Sequence changes in a designed minibinder against a ParB/Sulfiredoxin domain protein

The target was a ParB/Sulfiredoxin domain-containing protein from Rhodospirillales; the sequence below may represent only one domain of it. The ParB family is best known for its part in bacterial chromosome segregation. The binder was a small helical protein of 68 residues.

Target sequence: MGIRLEERDLLDVAVEHGLKDYPFWAGAERRITDADIDRALAEERLIAPDDNRDPNTPMSAEEHAARVAWLVRHGDFRRMNLVFRNGRLCDGNHRFAACLYAGIERIRCVFMETDTVQAAAAA

Starting binder sequence: SVEILEEIVEILEESLKNGVENPEKMQEFVKEYMEYLKKAYKKGKITKEKLEELLETLEEILKALKNQ

This is the structural model for those sequences.
């Protein structure tokens, strides 16, 4: 089992992990676009991470864009991080989208490689 | 180094602040990192006091993830 903390070029880490565009969230009706984020920012439609939401109701594409917009407006890009487990993005899909939208070039990444039994089972 | 291990805990705290998309995957990550820290202690890489400090923070993170 290994763990690494690395500052990475956003586009390089995206290519390595298949994140070449805005994420497609399960339950959303479509992928978000720059225009969706632009509109959320212009309309001040921002959804903070700690907003009380029913976890059983999937977020729409516009709601995901509003969450990304919140990060763009209020997030600290110097403290945004991506968390990978066994080569897959475990956390940070909204942060990745915010960085991509804002043109952030570098991001801190945590990579954890766990017991090969778990990784083998996933294959 | 101890500094890197502390920084990763801070990163996990920031993940909560910035929104956790998949709490179940993050719970697995946190639990596995707690085991990594216990092994680091057994190998003499961190003190017992530092291990207890980091585990306490990780338990709080884990509780927050379970409440989502």
């Amino acid at each position: 089992m290994g763990i690494r903390l690395e500052e990475r070029d956003l586009l390089d880490v995206a290519v390595e992990h298949g994140l070449k565009d805005y994420p497609f969230w399960a339950g959303a009706e479509r992928r978000i676009t720059d225009a969706d984020i632009d509109r959320a920012l212009a309309e001040e439609r921002l959804i903070a991470p700690d907003d009380n939401r029913d976890p059983n109701t999937p977020m729409s594409a516009e709601e995901h864009a509003a969450r990304v917009a919140w990060l763009v407006r209020h997030g600290d890009f110097r403290r945004m991080n991506l968390v990978f487990r066994n080569g897959r993005l475990c956390d940070g899909n909204h942060r990745f989208a915010a960085c991509l939208y804002a043109g952030i070039e570098r991001i801190r990444c945590v990579f954890m490689e766990t017991d090969t039994v778990q990784a083998a089972a996933a294959a | 180094s101890v500094e890197i291990l502390e920084e990763i805990v801070e990163i996990l705290e920031e993940s909560l602040k910035n929104g956790v998309e998949n709490p179940e995957k993050m719970q697995e990550f946190v639990k596995e990192y707690m085991e990594y820290l216990k092994k680091a202690y057994k190998k003499g890489k961190i003190t017992k006091e530092k291990l207890e400090e980091l585990l306490e923070t990780l338990e709080e993170i884990l509780k927050a993830l379970k409440n989502q």

The site on the target combined a hydrophobic strand surface (Ile3, Leu5, Val83, Val110 and Met112) with several arginines (Arg79, Arg85, Arg95 and Arg108) and a polar stretch around Asp91 and Asn93. The binder met it with its first two helices and the loop between them. Ile8, Ile11 and Phe29 covered the hydrophobic surface, Glu7 paired with target Arg108, Glu28 and Glu32 paired with target Arg85, and Glu21 in the loop bonded to target Trp25 and Asn93.

All structures and outcomes described here were computed by a prediction model, not measured, and real binding may differ. Each mutant was compared with the incumbent, the best design up to that point.

1. Glu14→Tyr/Glu32→Asp/Tyr33→Leu. Predicted binding strength for this mutant seemed level with that of the incumbent, which was retained. On helix 1, Tyr14 still lay against target Arg79 and added a hydrogen bond to the backbone of Asp76. On helix 2, Asp32 kept the salt bridge with Arg85, whereas Leu33 made only slight contact with Ile3, which Tyr33 had covered. These small gains and losses may have cancelled.

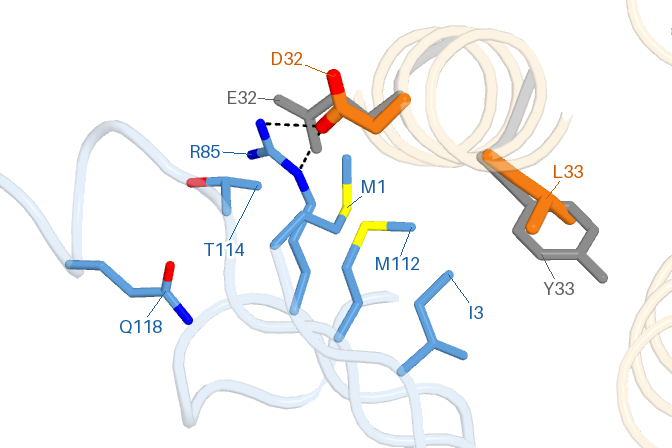
Close-up of Glu32→Asp and Tyr33→Leu near target Met1, Ile3, Arg85 and Met112, with the old side chains in gray, the new ones in orange and the target's residues in blue. These views use one predicted model apiece and draw its polar contacts as dashes; some don't hold up in repeat predictions, and the text doesn't count them.

2. Lys17→Met/Glu21→Met/Glu32→Phe. The computed call was much worse, and the incumbent stood. The model gave no reliable placement for the mutant, so only the lost contacts could be read. Lys17 had merely grazed target Pro49, but Glu21 had bonded to Trp25 and Asn93, and Glu32 had paired with Arg85. Neither Met nor Phe carries a charge to replace those acids, which probably contributed.

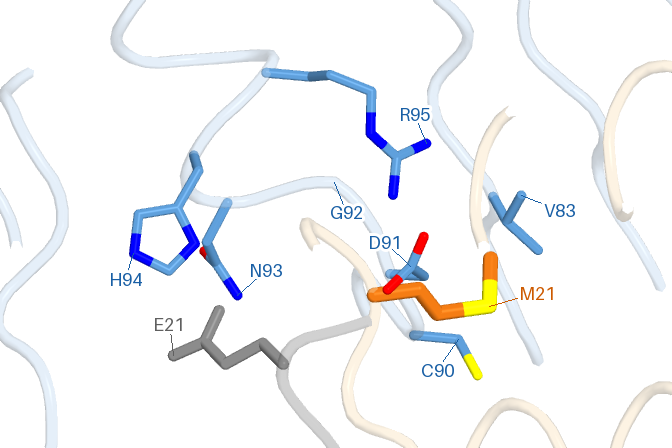
Close-up of Glu21→Met near target Cys90, Asp91, Asn93 and His94, with the variant laid onto the earlier design's pose.

3. Ile8→Leu/Ser15→Glu/Asn18→Val. Taken together, these helix 1 mutations appeared to disfavor binding strongly in the prediction, and the incumbent was kept. Ile8 had covered target Ile3 and Val110, Ser15 had hydrogen-bonded to Arg95, and Asn18 had rested on Leu71 and Arg95. Since the mutant's pose could not be trusted, there were no new contacts to compare, and the cause remained open.

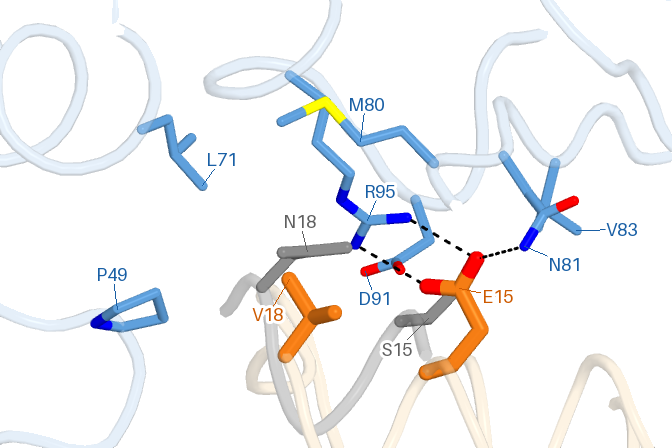
Close-up of Ser15→Glu and Asn18→Val near target Pro49, Leu71, Asn81 and Arg95.

4. Asn22→Asp/Glu32→Asp. With both mutations included, the binder was expected to outbind the incumbent, and it became the new one. Asp22, in the loop, only brushed target Cys90, where Asn22 had made no steady contact. Asp32 preserved the salt bridge with Arg85 and the contact with Met112, and also reached Thr114. Nearby, Lys25 settled against Cys90, while Asn18 lost its contact with Arg95. These modest shifts do not clearly explain the gain.

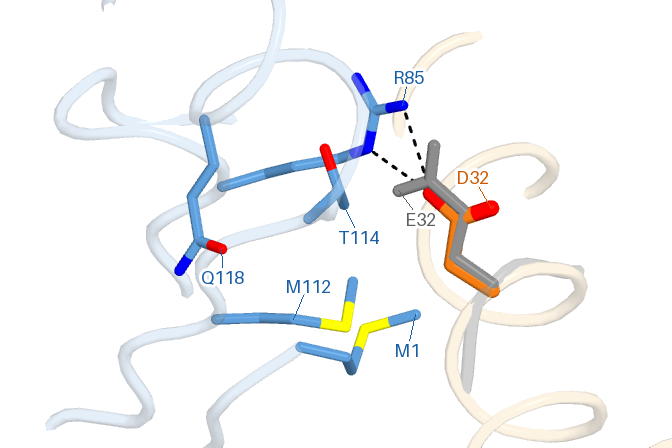
Close-up of Glu32→Asp near target Met1, Arg85, Met112 and Thr114.

5. Glu7→Tyr/Asn18→Thr. For this mutant versus the incumbent, the prediction was that the mutant bound more weakly, so neither mutation was carried forward. Both residues lie on helix 1. Tyr7 still covered target Leu5 but exchanged the salt bridge with Arg108 for a hydrogen bond, and Thr18 gained a hydrogen bond to Arg95. Tyr is uncharged, so the lost charge pairing at Arg108 may have outweighed that gain.

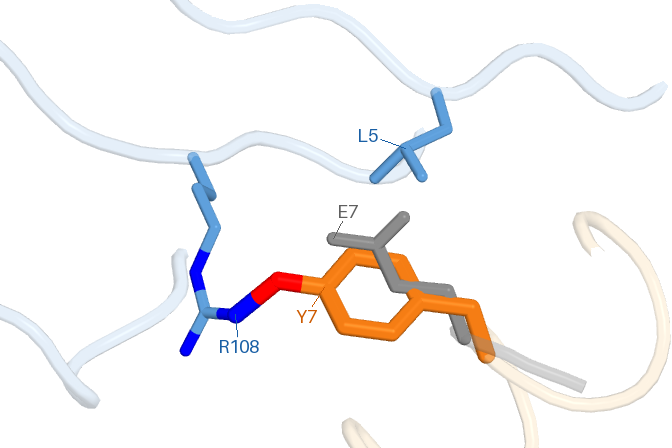
Close-up of Glu7→Tyr near target Leu5 and Arg108.

6. Gly19→Asn/Phe29→Tyr/Asp32→Glu. Against the target, this combination made for a much worse binder by prediction, and the incumbent remained. No dependable pose was obtained. Gly19 had made light loop contacts with target Pro49, Asp91 and Arg95, while Phe29 on helix 2 had sat among Val83, Val110 and Met112. The added hydroxyl of Tyr may have suited that largely hydrophobic patch poorly. Glu32 was a less likely culprit, having served in the starting design.

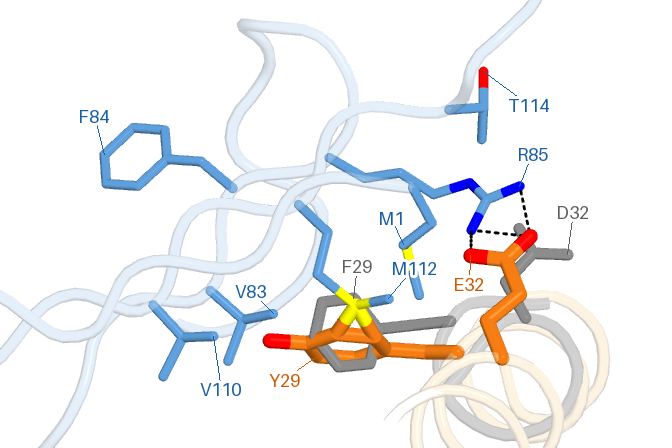
Close-up of Phe29→Tyr and Asp32→Glu near target Val83, Arg85, Val110 and Met112.

7. Ile11→Leu/Glu14→Ser/Asp32→Gln. Predicted binding strength for this mutant seemed far lower than for the incumbent, which was kept. Leu11 held all the old contacts with target Leu5, Asn81, Arg108 and Val110. Ser14 replaced a salt bridge with Arg79 by a hydrogen bond to that residue's backbone, and Gln32 replaced the salt bridge with Arg85 by a hydrogen bond. The loss of negative charge facing Arg85 probably contributed.

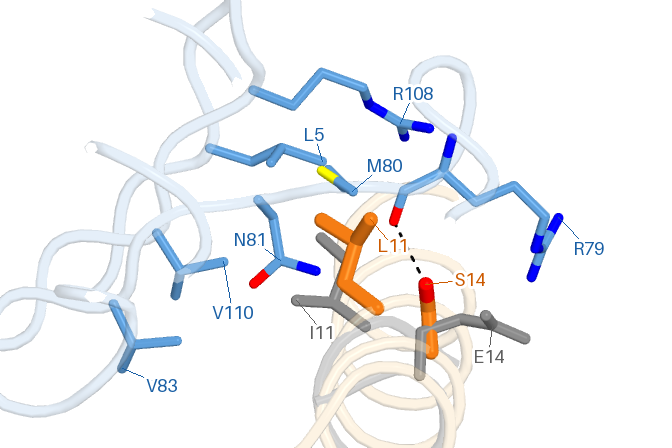
Close-up of Ile11→Leu and Glu14→Ser near target Leu5, Arg79, Asn81 and Val110.

8. Glu21→Asp/Tyr36→Ser/Lys39→Trp. The computed call was worse, and the incumbent stayed in place. In the loop, Asp21 gave up target Trp25 but bonded to the backbones of Gly92 and Asn93 and to His94, despite lying near the like-charged Asp91. On helix 2, Ser36 lost the contact Tyr36 had made with Ile3, and Trp39 lost the salt bridge of Lys39 with Asp115. The losses on helix 2 may have dominated.

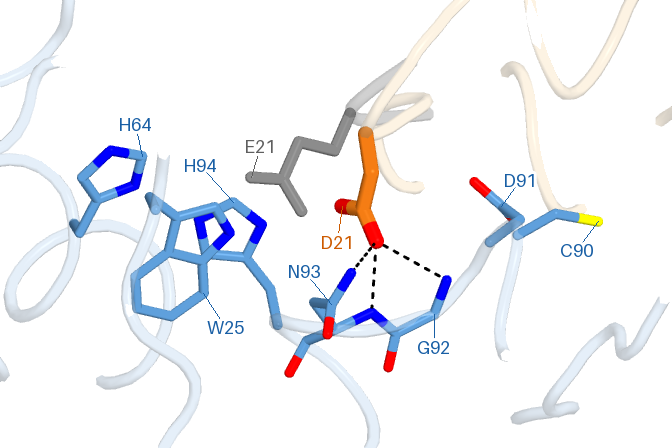
Close-up of Glu21→Asp near target Trp25, Asp91, Asn93 and His94.

9. Glu14→Ile/Ser15→Asn/Glu21→Asp. Taken together, these mutations appeared to favor binding in the prediction, and all three were carried forward. Ile14 only skimmed target Arg79, giving up the salt bridge of Glu14. Asn15 bonded to Asn81 instead of Asp91 and Arg95. Asp21 again traded Trp25 for a wider set of polar contacts from Asp91 to His94, which may have helped. The same substitution had appeared in the preceding, weaker mutant, so its effect was not isolated.

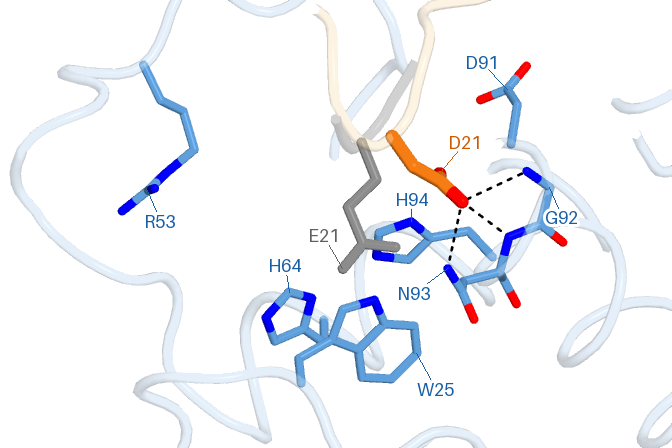
Close-up of Glu21→Asp near target Trp25, Asp91, Gly92, Asn93 and His94.

10. Asp21→Glu/Met26→Lys/Phe29→Tyr. With these mutations included, the binder was expected to fall far short of the incumbent, which was retained. Glu21 recovered the bond to target Trp25 but lost those to the backbones of Gly92 and Asn93. On helix 2, Lys26 formed a salt bridge with Asp91 yet left Val83 and Cys90 and came near the like-charged Arg95. Tyr29 bonded to Asp91 but lost Val110. Placing polar groups where hydrophobic ones had been probably cost more than the new bonds returned.

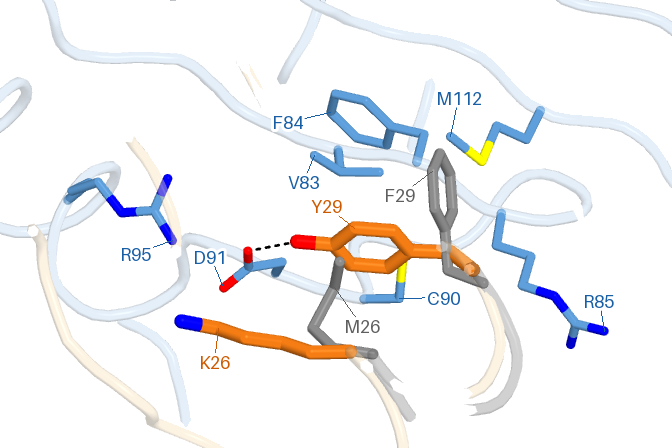
Close-up of Phe29→Tyr and Met26→Lys near target Val83, Cys90, Asp91, Arg95 and Met112.

11. Asn15→Asp/Asp22→Asn/Asp32→Glu. For this mutant versus the incumbent, the prediction was that the two bound about equally, and the incumbent was kept. Asp15 held its bond to target Asn81 and gained a salt bridge with Arg95, but lay close to the like-charged Asp91. Asn22 bonded with Cys90 and Asp91, and Glu32 still paired with Arg85. Attraction to Arg95 and repulsion from Asp91 may have offset each other at position 15.

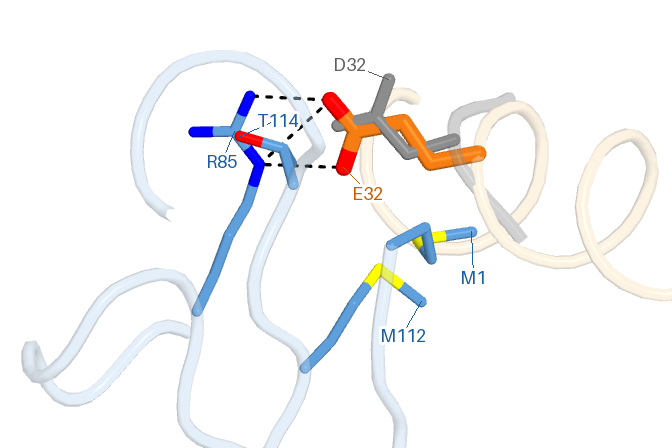
Close-up of Asp32→Glu near target Met1, Arg85, Met112 and Thr114.

12. Asn15→Leu/Asn18→Asp/Lys39→Ala. Against the target, this combination made for a worse binder by prediction, and the incumbent stood. Leu15 exchanged the hydrogen bond to target Asn81 for contact with Val83. Asp18, like Asn18, only grazed Pro49. Ala39, near the end of the helix 2 contact surface, could not maintain the salt bridge with Asp115, and that lost charge pair may have contributed.

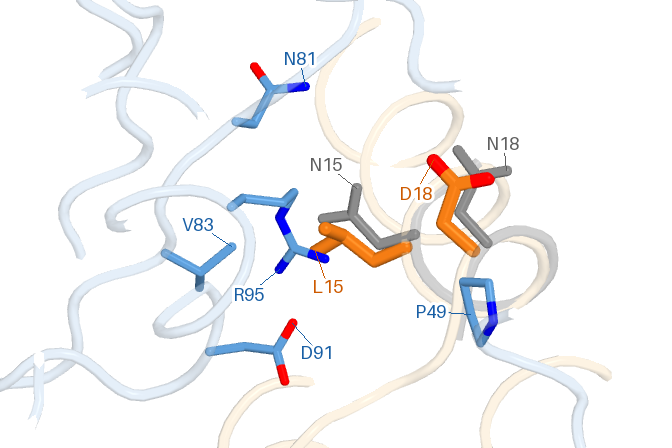
Close-up of Asn15→Leu and Asn18→Asp near target Pro49, Asn81, Val83 and Arg95.

13. Ile8→Asn/Asp21→Arg/Tyr36→Phe. Predicted binding strength for this mutant seemed far lower than for the incumbent, which was retained. The model could not place the mutant with confidence. Ile8 had covered target Ile3 and Val110, Asp21 had bonded along the stretch from Asp91 to His94, and Tyr36 had lain on Met1 and Ile3. A polar Asn facing two hydrophobic residues was probably unfavorable, though the other mutations could also have mattered.

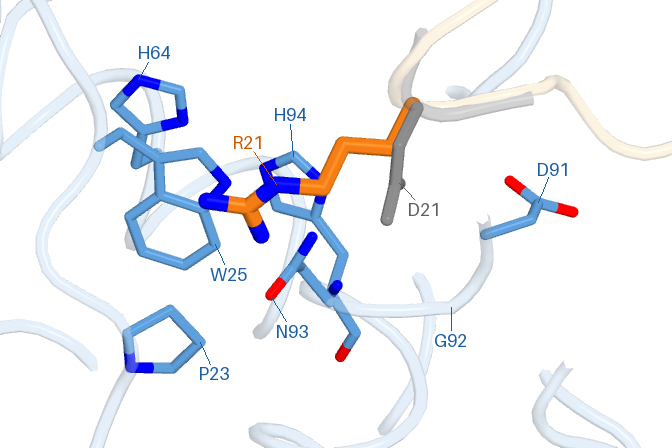
Close-up of Asp21→Arg near target Trp25, Asp91, Asn93 and His94, with the variant laid onto the earlier design's pose.

14. Lys17→Glu/Asn18→Gln/Glu28→Ile. The computed call was better, and this mutant became the incumbent with all three mutations. On helix 1, Glu17 formed a salt bridge with target Arg79, where Lys17 had only brushed Asp50. Gln18 made light contacts from Pro49 to Met80. On helix 2, Ile28 gave up a salt bridge with Arg85 but still lay against it, and Asp32 continued to pair with that arginine. The new charge pair at Arg79 may have helped.

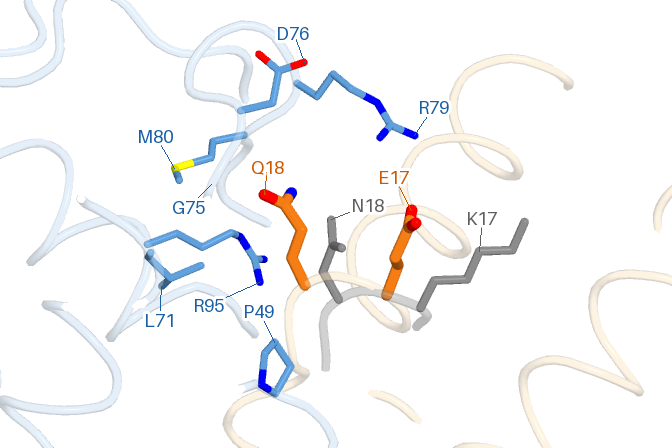
Close-up of Asn18→Gln and Lys17→Glu near target Pro49, Leu71, Arg79 and Met80.

15. Asn15→Arg/Gln18→Ile/Gly19→Trp. Taken together, these mutations appeared to disfavor binding strongly in the prediction, and the incumbent was kept. No trustworthy pose emerged. Asn15 had bonded to target Asn81 and Arg95, Gln18 had made scattered light contacts, and the backbone of Gly19 had bonded to Arg95. Trp is far bulkier than Gly, which may have disturbed this close approach of the loop.

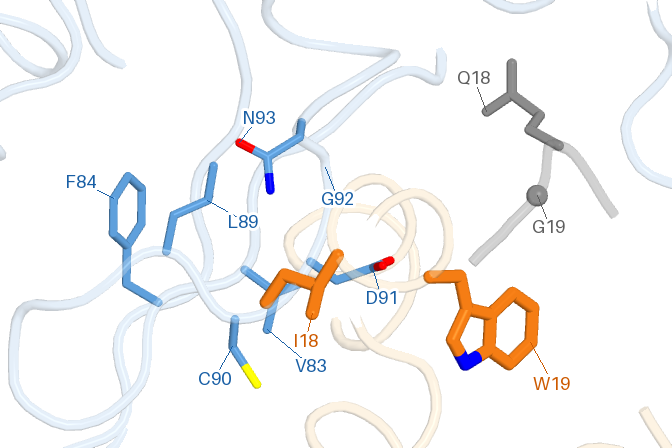
Close-up of Gly19→Trp and Gln18→Ile near target Val83, Cys90, Asp91 and Asn93, with the variant laid onto the earlier design's pose.

16. Ile11→Val/Thr57→Arg. With both mutations included, the binder was expected to track the incumbent closely, and the incumbent was not replaced. Val11 kept target Asn81 and Val110 but lost Leu5 and Arg108, while neighboring Ile8 picked up Leu5. Residue 57, on helix 3, made no steady contact before or after. Val is smaller than Ile but still hydrophobic, which may explain the small effect.

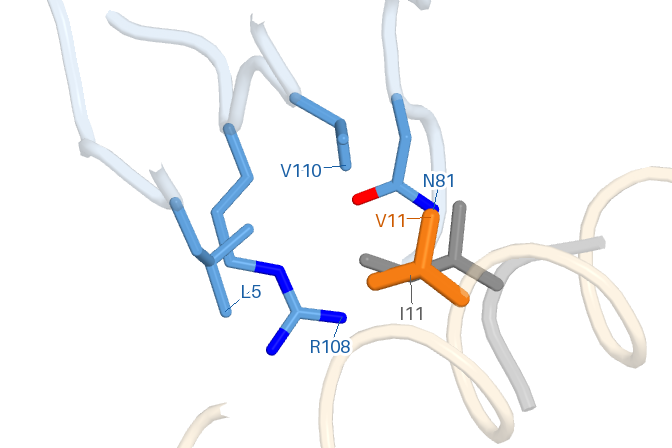
Close-up of Ile11→Val near target Leu5, Asn81, Arg108 and Val110.

The best design overall was therefore the mutant from paragraph 14. It carried Glu14→Ile, Ser15→Asn, Lys17→Glu, Asn18→Gln, Glu21→Asp, Asn22→Asp, Glu28→Ile and Glu32→Asp, and was predicted to bind far better than the starting design.

Final binder sequence: SVEILEEIVEILEINLEQGVDDPEKMQIFVKDYMEYLKKAYKKGKITKEKLEELLETLEEILKALKNQ

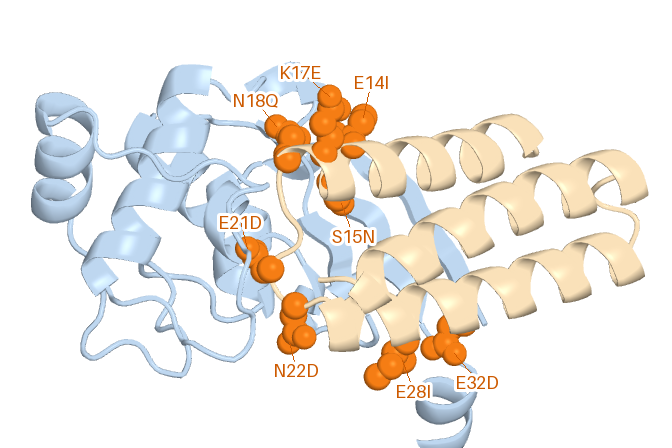
The whole final complex, with the target in pale blue, the binder in pale orange and the side chains that differ from the start shown as orange spheres.

What this target wants from a binder can be stated only as what the predictions favor, and since every mutant combined mutations, most lessons are shared among positions. The predictions favor hydrophobic side chains at binder positions 8, 11, 26 and 29, facing target Ile3, Leu5, Val83, Val110 and Met112. Polar replacements at 8, 26 and 29 appeared only in much weaker mutants, while Val at 11 was tolerated. An acid at position 32, either Asp or Glu, suits target Arg85; mutants with Phe or Gln there fared far worse. Glu is favored at 7 for Arg108 and at 17 for Arg79, and Lys at 39 for Asp115. Tyr at 36 is the safer choice, because both mutants that replaced it weakened.

In the loop, Gly19 is best left alone, and position 21 wants an acid, with Asp in the best design, to bond along the stretch from Asp91 to His94. Position 15 favors a small polar residue such as Asn, with Asp also tolerated. Position 14 is more permissive, since both Tyr and Ile appeared in mutants that held level or improved. The things to avoid are polar groups against the hydrophobic strands, the loss of acids that face arginines, and bulk at Gly19.